# Nanobody mutations against a clostridial Spo0A homolog

The target was a stage 0 sporulation protein A homolog from Clostridia, possibly a single domain of it. The site spanned helix, strand and loop, with exposed hydrophobic side chains among charged ones.

Target sequence: MLRPGIKILVIEDDPNSARLLHDLLTRQGAIVVCENNGPAAMARIEKENFDLILLDLRLPGQNGFVVAEHLRRHPASANLPIIVISAFADRQNRLRAYEAGADIFLSKPIDVQELLLIIKNQVDRKFFKGSVNWAP

Starting nanobody: QVQLQESGGGLVQPGGSLRLSCAASGSIVSILSVGWYRQTPGNQRELVATITREGNTFYADSLKGRFTISRENAENTVYLQMNSLKPEDTAIYYCKYRIAIGEFRAAEYWGQGTQVTVSS

Co-folded model of the target and the binder:
């Protein structure tokens, strides 16, 4: 179960996949915003605070790696966990995803329980980094 | 085509350790992930740890850093090192391999389970 109020941005152009992720994650207590392109996602990030980004690399008419790079350059999203999801999971695409700024690469087909566990760990890891006291 | 054998369970005192192993045989060519699940009477199986194709590891909160999932270089055996065991860790532990069998399909293989009992 996800911590209530965790806010997730889903960047996915397939409406069925977006709806599935939305319904799954909201049932787990998350607030979910779905966008189907990079510019719309960036506009949302300027208006709202998010805890995690799910990015499908396959965005027709758009390069998903470029979207990841833009997310890393923008101050509002530079430190957000980015989980990339892709059917094209060969080593070259995986390496490109990490170079573009992904924290985790997940190959399709997605296992629901694994996705939820991974999201929870990534959000806890982000929270942990922001809360860790490096003193004394 | 893939057969899994769990081992390493047993009876242990609180605070003790166990190392579970899941040995896989057969045609293992494209692993998506390997997970450890546990099940208590009257409940559904709960995913407690997973290791992805990339070697990243993820854990349920209830473990509080007490368990470590790992994979040998040959990738035929996955382990769950269980430290600081508590009575609430008592369960049947199952491993599950997810293997890609096509662009959009995965096959799932389960072990038969190994009992872990932590005396109270």
């Amino acid at each position: 179960m996800l911590r209530p109020g965790i806010k997730i941005l889903v960047i996915e152009d397939d409406p069925n996949s977006a709806r599935l992720l939305h319904d799954l994650l909201t049932r787990q207590g998350a607030i979910v915003v779905c966008e189907n392109n990079g510019p719309a996602a960036m506009a949302r990030i300027e208006k709202e605070n998010f805890d995690l980004i799910l990015l499908d690399l396959r965005l027709p008419g758009q390069n998903g790696f470029v979207v990841a790079e833009h997310l890393r350059r923008h101050p509002a999203s530079a430190n957000l966990p980015i989980i990339v999801i892709s059917a094209f999971a060969d080593r070259q695409n995986r390496l490109r995803a990490y170079e573009a700024g992904a924290d985790i690469f997940l190959s399709k087909p997605i296992d629901v329980q694994e996705l939820l566990l991974i999201i929870k760990n990534q959000v806890d890891r982000k929270f942990f980094k922001g809360s860790v006291n490096w003193a004394p | 085509q893939v057969q899994l054998q769990e081992s390493g369970g047993g009876l242990v005192q609180p605070g003790g350790s166990l190392r579970l192993s899941c040995a896989a045989s057969g045609s293992i060519v494209s692993i998506l992930s390997v997970g450890w699940y546990r099940q208590t009477p009257g409940n559904q199986r709960e995913l407690v740890a997973t290791i992805t194709r990339e070697g990243n590891t993820f854990y349920a909160d209830s473990l509080k850093g007490r368990f470590t999932i790992s994979r040998e270089n040959a990738e035929n055996t996955v382990y769950l090192q269980m430290n600081s065991l508590k009575p609430e860790d008592t369960a049947i532990y199952y491993c599950k391999y997810r293997i890609a069998i096509g662009e959009f399909r995965a096959a799932e293989y389960w072990g038969q389970g190994t009992q872990v009992t932590v005396s109270s």

Every structure and binding outcome here came from prediction, and none was measured. Numbering is sequential along each chain rather than by an antibody scheme, and all mutations were in the binder.

In the starting design, the first lead, binder L47 and F58 together covered a patch that included target I104, L117 and I118. Binder E54, D61, K96 and R98 formed salt bridges with target R94, K120, D111 and E114, respectively.

## The CDR loops around target S107 and P109

The binder received L32->A, R98->H and I101->E, and predicted binding declined. Binder R98 had bridged to target E114 and hydrogen-bonded to the backbone of target P109. The shorter, mostly neutral histidine lay against target P109 and D111 but made neither bond, a plausible cost. Binder A32 only grazed the target, and position 101 had no stable contact before or after.

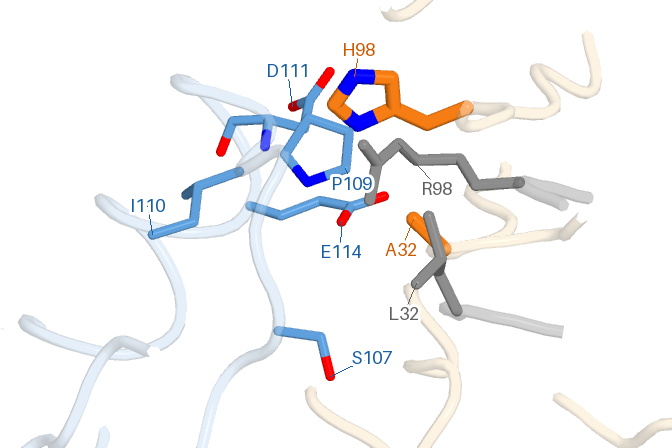
R98->H and L32->A are shown near target S107, P109, D111 and E114, with old side chains gray, new ones orange and target residues blue. Only one of the repeated predictions is pictured each time, with dashes for its possible hydrogen bonds; the text counts only contacts that most of the models share.

For R53->K, E54->I and E108->M, the predicted result was a large loss relative to the current lead. No reliable binding pose emerged. Isoleucine could not replace binder E54's salt bridge to target R94, and R53's hydrogen bond to target S107 was also at stake. Removing binder E108's charge from near the acidic target D111 did not rescue the combination.

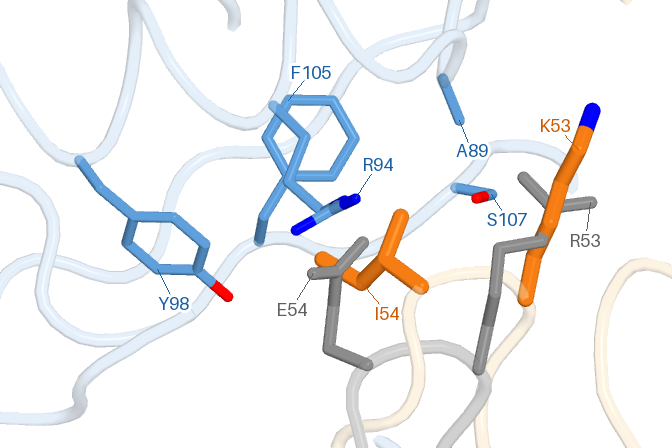
E54->I and R53->K are shown with target R94, Y98 and S107.

By the model's reckoning, F104->Y made a much weaker binder than the current lead. The phenylalanine had only brushed target A87 and P109, yet one added hydroxyl left the model unable to place the binder with confidence. Those light contacts did not explain so large an effect.

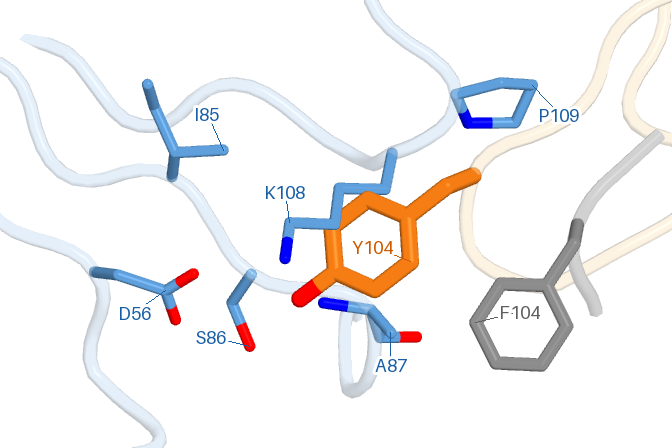
F104->Y, overlaid on the earlier pose, is shown near target A87 and P109.

Under L32->Y, T50->K and R98->L, predicted affinity fell sharply, and the pose became uncertain. Leucine could not supply binder R98's polar bonds, while a long lysine replaced the compact T50, which had hydrogen-bonded to target E114 beside L117. Tyrosine added bulk near target S107. The effects could not be separated.

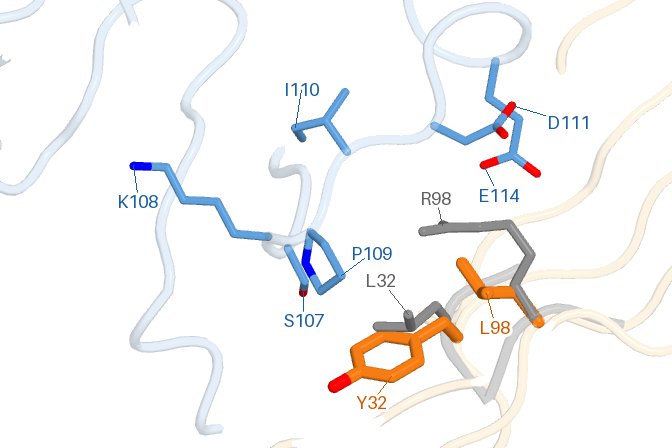
R98->L and L32->Y, overlaid on the earlier pose, are shown near target S107, P109, D111 and E114.

## The hydrophobic patch and target R94

With L32->Y, F58->Y and R105->N, the outcome was a steep decline in predicted binding. Binder F58 had nestled among target I104, L117, I118 and N121, where a hydroxyl might have been hard to bury. However, the mutant gave no dependable pose, and the other mutations, both near target P109, could also have been responsible.

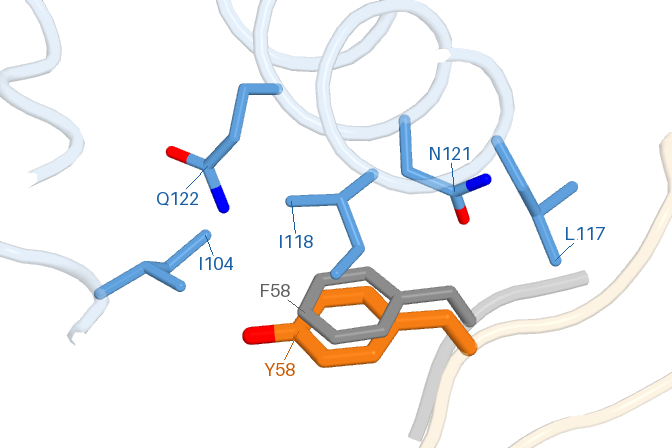
F58->Y is shown among target I104, L117, I118 and N121.

The L32->D mutant showed a large predicted gain over the current lead and replaced it. Leucine had barely reached target S107 and P109, whereas aspartate hydrogen-bonded to S107 and formed a salt bridge with target R94. A short acid evidently suited these polar neighbors. Binder R53 also settled against target R94 and binder E54 gained a hydrogen bond to target Y98, although binder R98 lost its bridge to target E114.

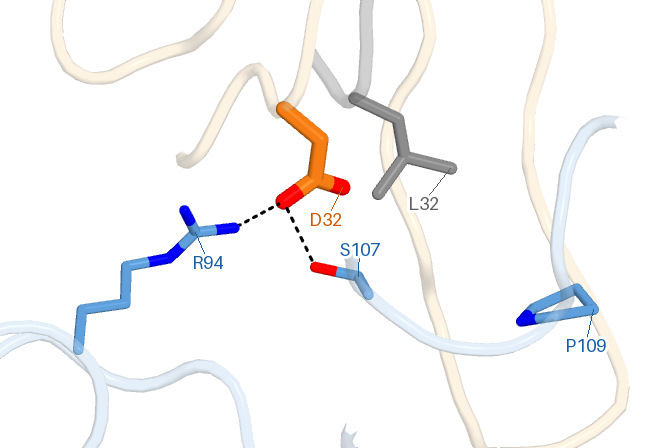
L32->D is shown with target R94, S107 and P109.

## CDR3 beside target A87

The model rated the Y59->M, E103->Q and R105->Y mutant far weaker than the current lead and found no convincing pose. Binder E103 had rested on target A87 and formed a salt bridge with target R58, which neutral glutamine could not do. Binder Y59 had bonded to target N121 through its backbone, and R105 had only skimmed target P109.

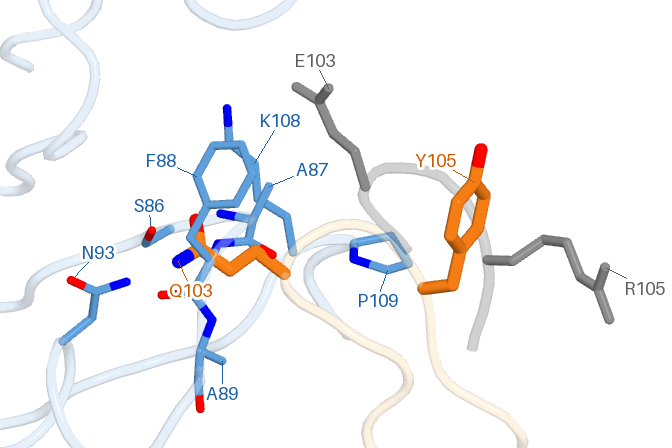
R105->Y and E103->Q, overlaid on the earlier pose, are shown near target A87, K108 and P109.

Under E103->L alone, expected affinity dropped steeply, again without a reliable pose. Leucine offered a nonpolar surface for target A87 but no charge for target R58. This suggested that the position needed more than hydrophobic contact.

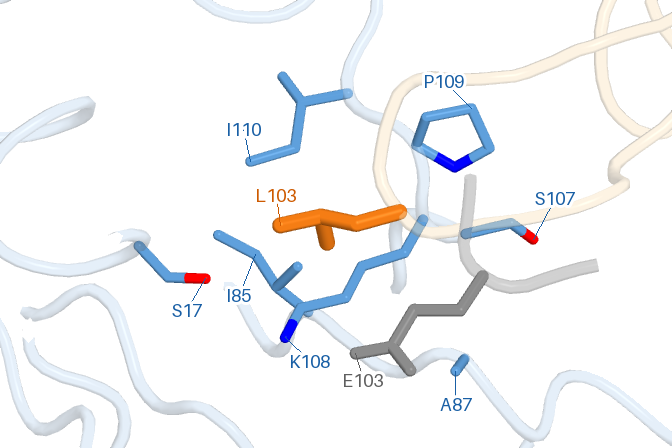
E103->L, overlaid on the earlier pose, is shown near target A87, K108 and P109.

The mutations S33->N, N56->L and E103->D brought a decline in predicted binding. Aspartate kept the charge but lost steady contact with the target, perhaps because it was too short. Binder N33 preserved the hydrogen bond to target E114, while L56 met target I104 more lightly than asparagine had. Binder Y37 gained a hydrogen bond to target D111, but Y59 lost its bond to target N121.

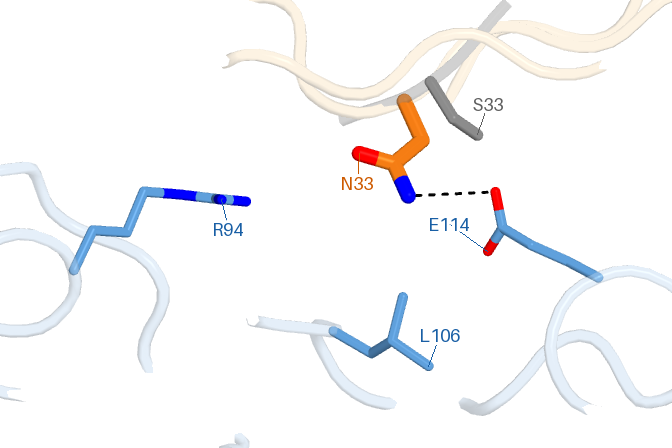
S33->N is shown with target R94, L106 and E114.

## Binder arginines facing target R94 and D111

For D32->S, R53->P and R98->P, the prediction was a heavy loss against the current lead, with no trustworthy pose. Serine gave up the charge that had paired with target R94. The prolines removed arginine side chains lying against target R94 and D111, and may also have distorted both binder loops.

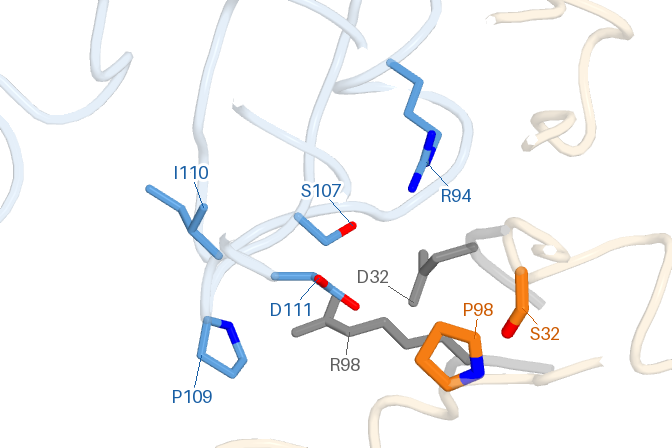
R98->P and D32->S, overlaid on the earlier pose, are shown near target R94, S107, P109 and D111.

By the model's estimate, T50->K, R53->Y and R98->L gave a much weaker binder, which could not be placed reliably. Tyrosine removed a positive charge near target R94, but leucine again sacrificed binder R98's hydrogen bond to the target P109 backbone. T50->K and R98->L had now appeared together twice, so neither could be blamed individually.

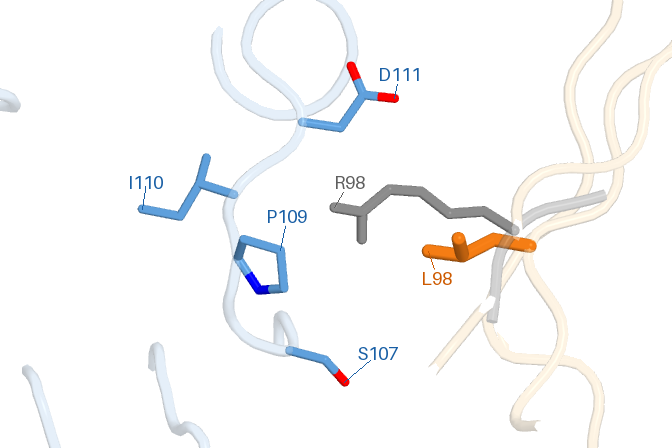
R98->L, overlaid on the earlier pose, is shown near target P109, I110 and D111.

## CDR2 along the target's helices and strand

Under N56->L, I101->E and G102->N, predicted affinity rose, and this mutant became the current lead. Binder N56 had rested on target I104, while L56 lightly touched target Y98, D103 and I104. Binder E101 made no lasting contact, and N102 grazed target K108 and P109 as glycine had. The contacts offered no clear explanation, and two of these mutations had also appeared in weaker mutants.

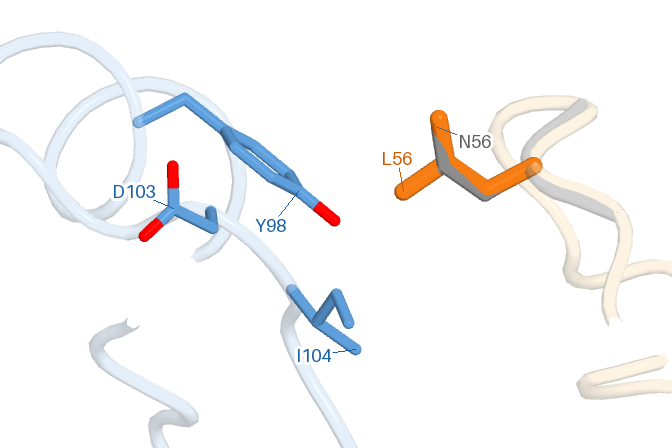
N56->L is shown with target Y98, D103 and I104.

The binder then received T50->L, E54->D and F104->E. Predicted binding improved, and all three were carried forward. Binder L50 traded threonine's hydrogen bond for packing against target E114 and I118, plausibly extending the hydrophobic contact, and binder K96 gained a salt bridge to E114. Binder D54 kept glutamate's bonds to target R94 and Y98, while E104 remained peripheral. The gain came despite losing binder D32's bridge to target R94 and binder L47's backbone bond to target Q113.

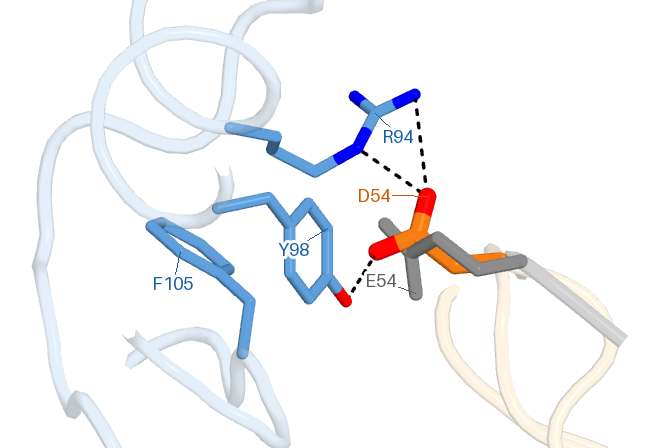
E54->D is shown with target R94, Y98 and F105.

The L50->T, L56->I and E103->L mutant registered a large predicted loss relative to the current lead. Threonine restored the hydrogen bond to target E114, but the packing on target I118 and binder K96's bridge to E114 disappeared. Binder I56 still lay on target I104, and L103 on target A87. E103->L had been damaging alone, although glutamate showed no salt bridge in this lead, so its share was unclear.

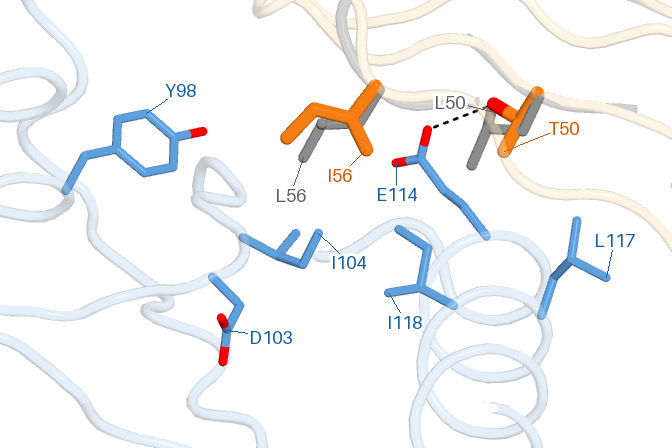
L50->T and L56->I are shown with target I104, E114, L117 and I118.

The model judged L50->S, K96->P and A106->K to give a far weaker binder, with no credible pose. Proline removed the lysine that had bridged target D111 and E114. Serine was probably too small to reach target I118 as leucine had, and a long, charged side chain replaced the alanine resting on target P109.

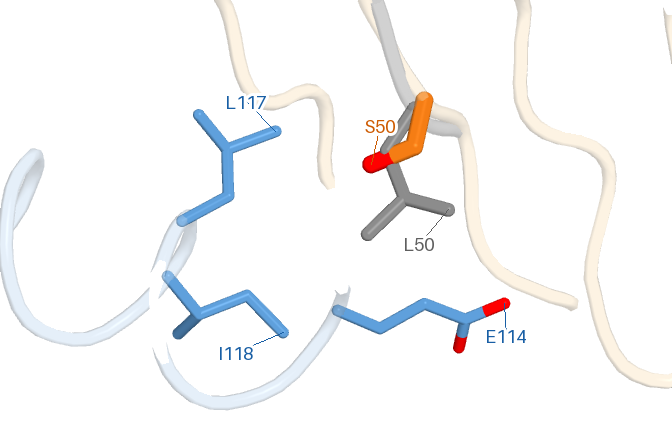
L50->S, overlaid on the earlier pose, is shown near target E114, L117 and I118.

## Aromatic contacts and the target's charged residues

Under R53->F, Y59->D and E108->L, computed affinity moved sharply downward, and the pose shifted. Binder F53 lay against target R91, R94 and Y98 but lacked arginine's hydrogen bond to the target A89 backbone. Position 59 lost its backbone bond to target N121, and binder L108 only brushed target P109. Binder S30 and D32 gained bonds to target R94, apparently too little to offset losses that included binder D54's bridge to R94 and S33's bond to target E114.

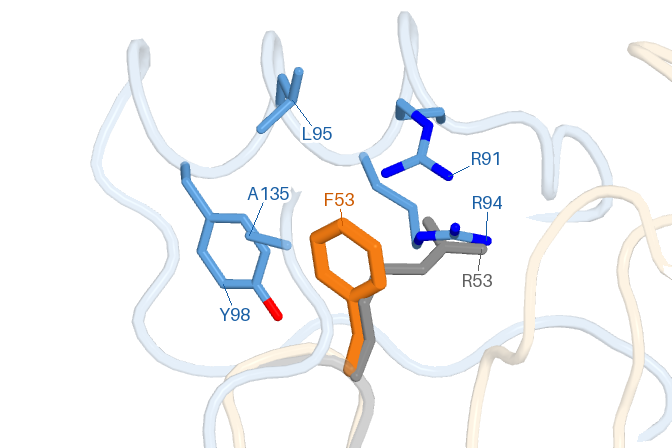
R53->F is shown near target R91, R94 and Y98, with the old binder overlaid on the new pose.

With T57->Q, F58->L and R98->A, the outcome was a large decline in predicted binding. Binder L58 retained target L117, I118 and N121 but no longer reached I104. Alanine lost binder R98's bonds to target P109 and D111, while position 57 stayed out of steady contact. The pose shifted, and binder L56 also left target I104, suggesting that both the hydrophobic and charged contacts had loosened.

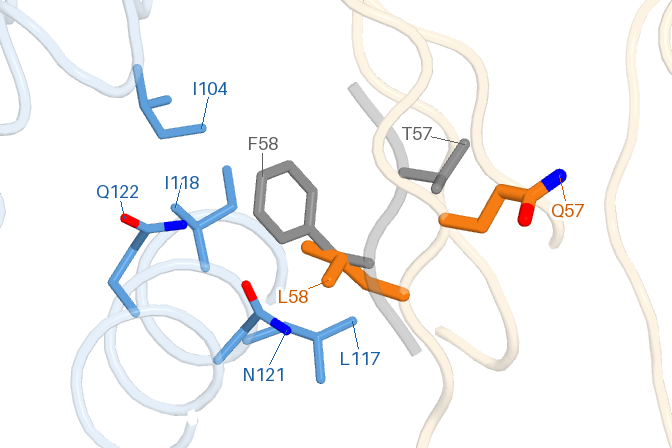
F58->L and T57->Q are shown with target I104, L117, I118 and N121.

For D54->F, R98->T and A100->L, the predicted result was a large loss against the current lead, in a different pose. Binder F54 packed against target Y98, D103 and V132 without aspartate's polar bonds. Binder T98 left target D111, and L100 lay on target R91 and L95, away from the P109 loop. The new packing apparently did not replace the two lost salt bridges.

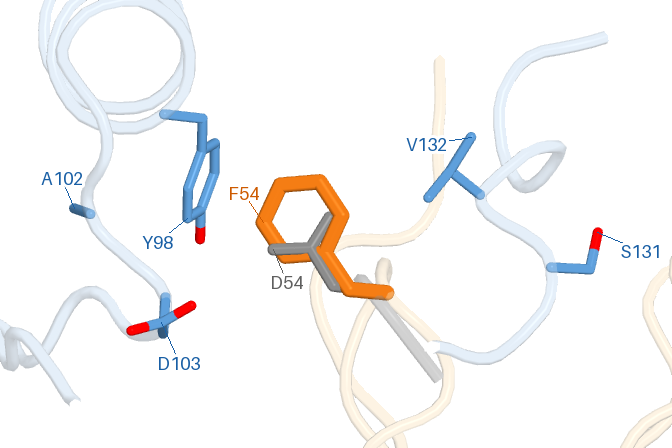
D54->F is shown near target Y98, D103 and V132, with the old binder overlaid on the new pose.

## What the predictions favored at this site

The best design carried L32->D, T50->L, E54->D, N56->L, I101->E, G102->N and F104->E. It had a confidently modelled interface and was predicted to bind far better than the start.

Final nanobody: QVQLQESGGGLVQPGGSLRLSCAASGSIVSIDSVGWYRQTPGNQRELVALITRDGLTFYADSLKGRFTISRENAENTVYLQMNSLKPEDTAIYYCKYRIAENEERAAEYWGQGTQVTVSS

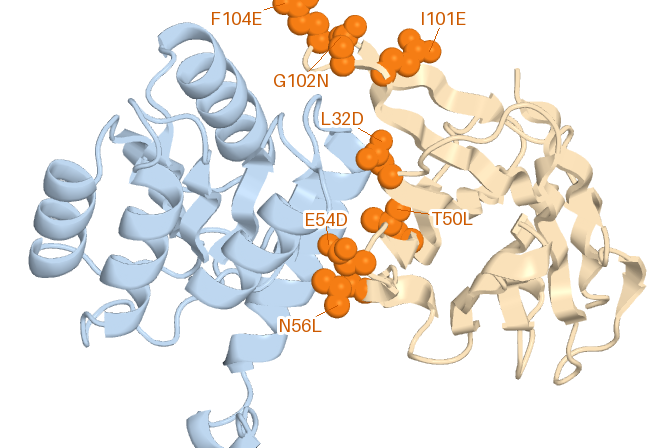
The final complex is shown with the target pale blue, the binder pale orange and side chains that differ from the start as orange spheres.

The predictions favored hydrophobic cover over target I104, L117 and I118, supplied by binder L47, L50, L56 and F58. Around it, they favored complementary polar groups: binder K96 and R98 facing target D111, with K96 and S33 engaging target E114, an acid at binder 54 for target R94 and Y98, and binder D61 for target K120. Binder R53 and Y59 added hydrogen bonds to target A89 and N121. The clearest single gain was a short acid at binder 32, beside target S107.

The predictions argued against leucine in place of binder E103 and tyrosine in place of F104, each costly alone. Every mutant replacing binder R53 or R98, changing F58, or removing the acid at 54 also fared worse. Those mutations always came with others, so the case for keeping these residues was suggestive rather than settled.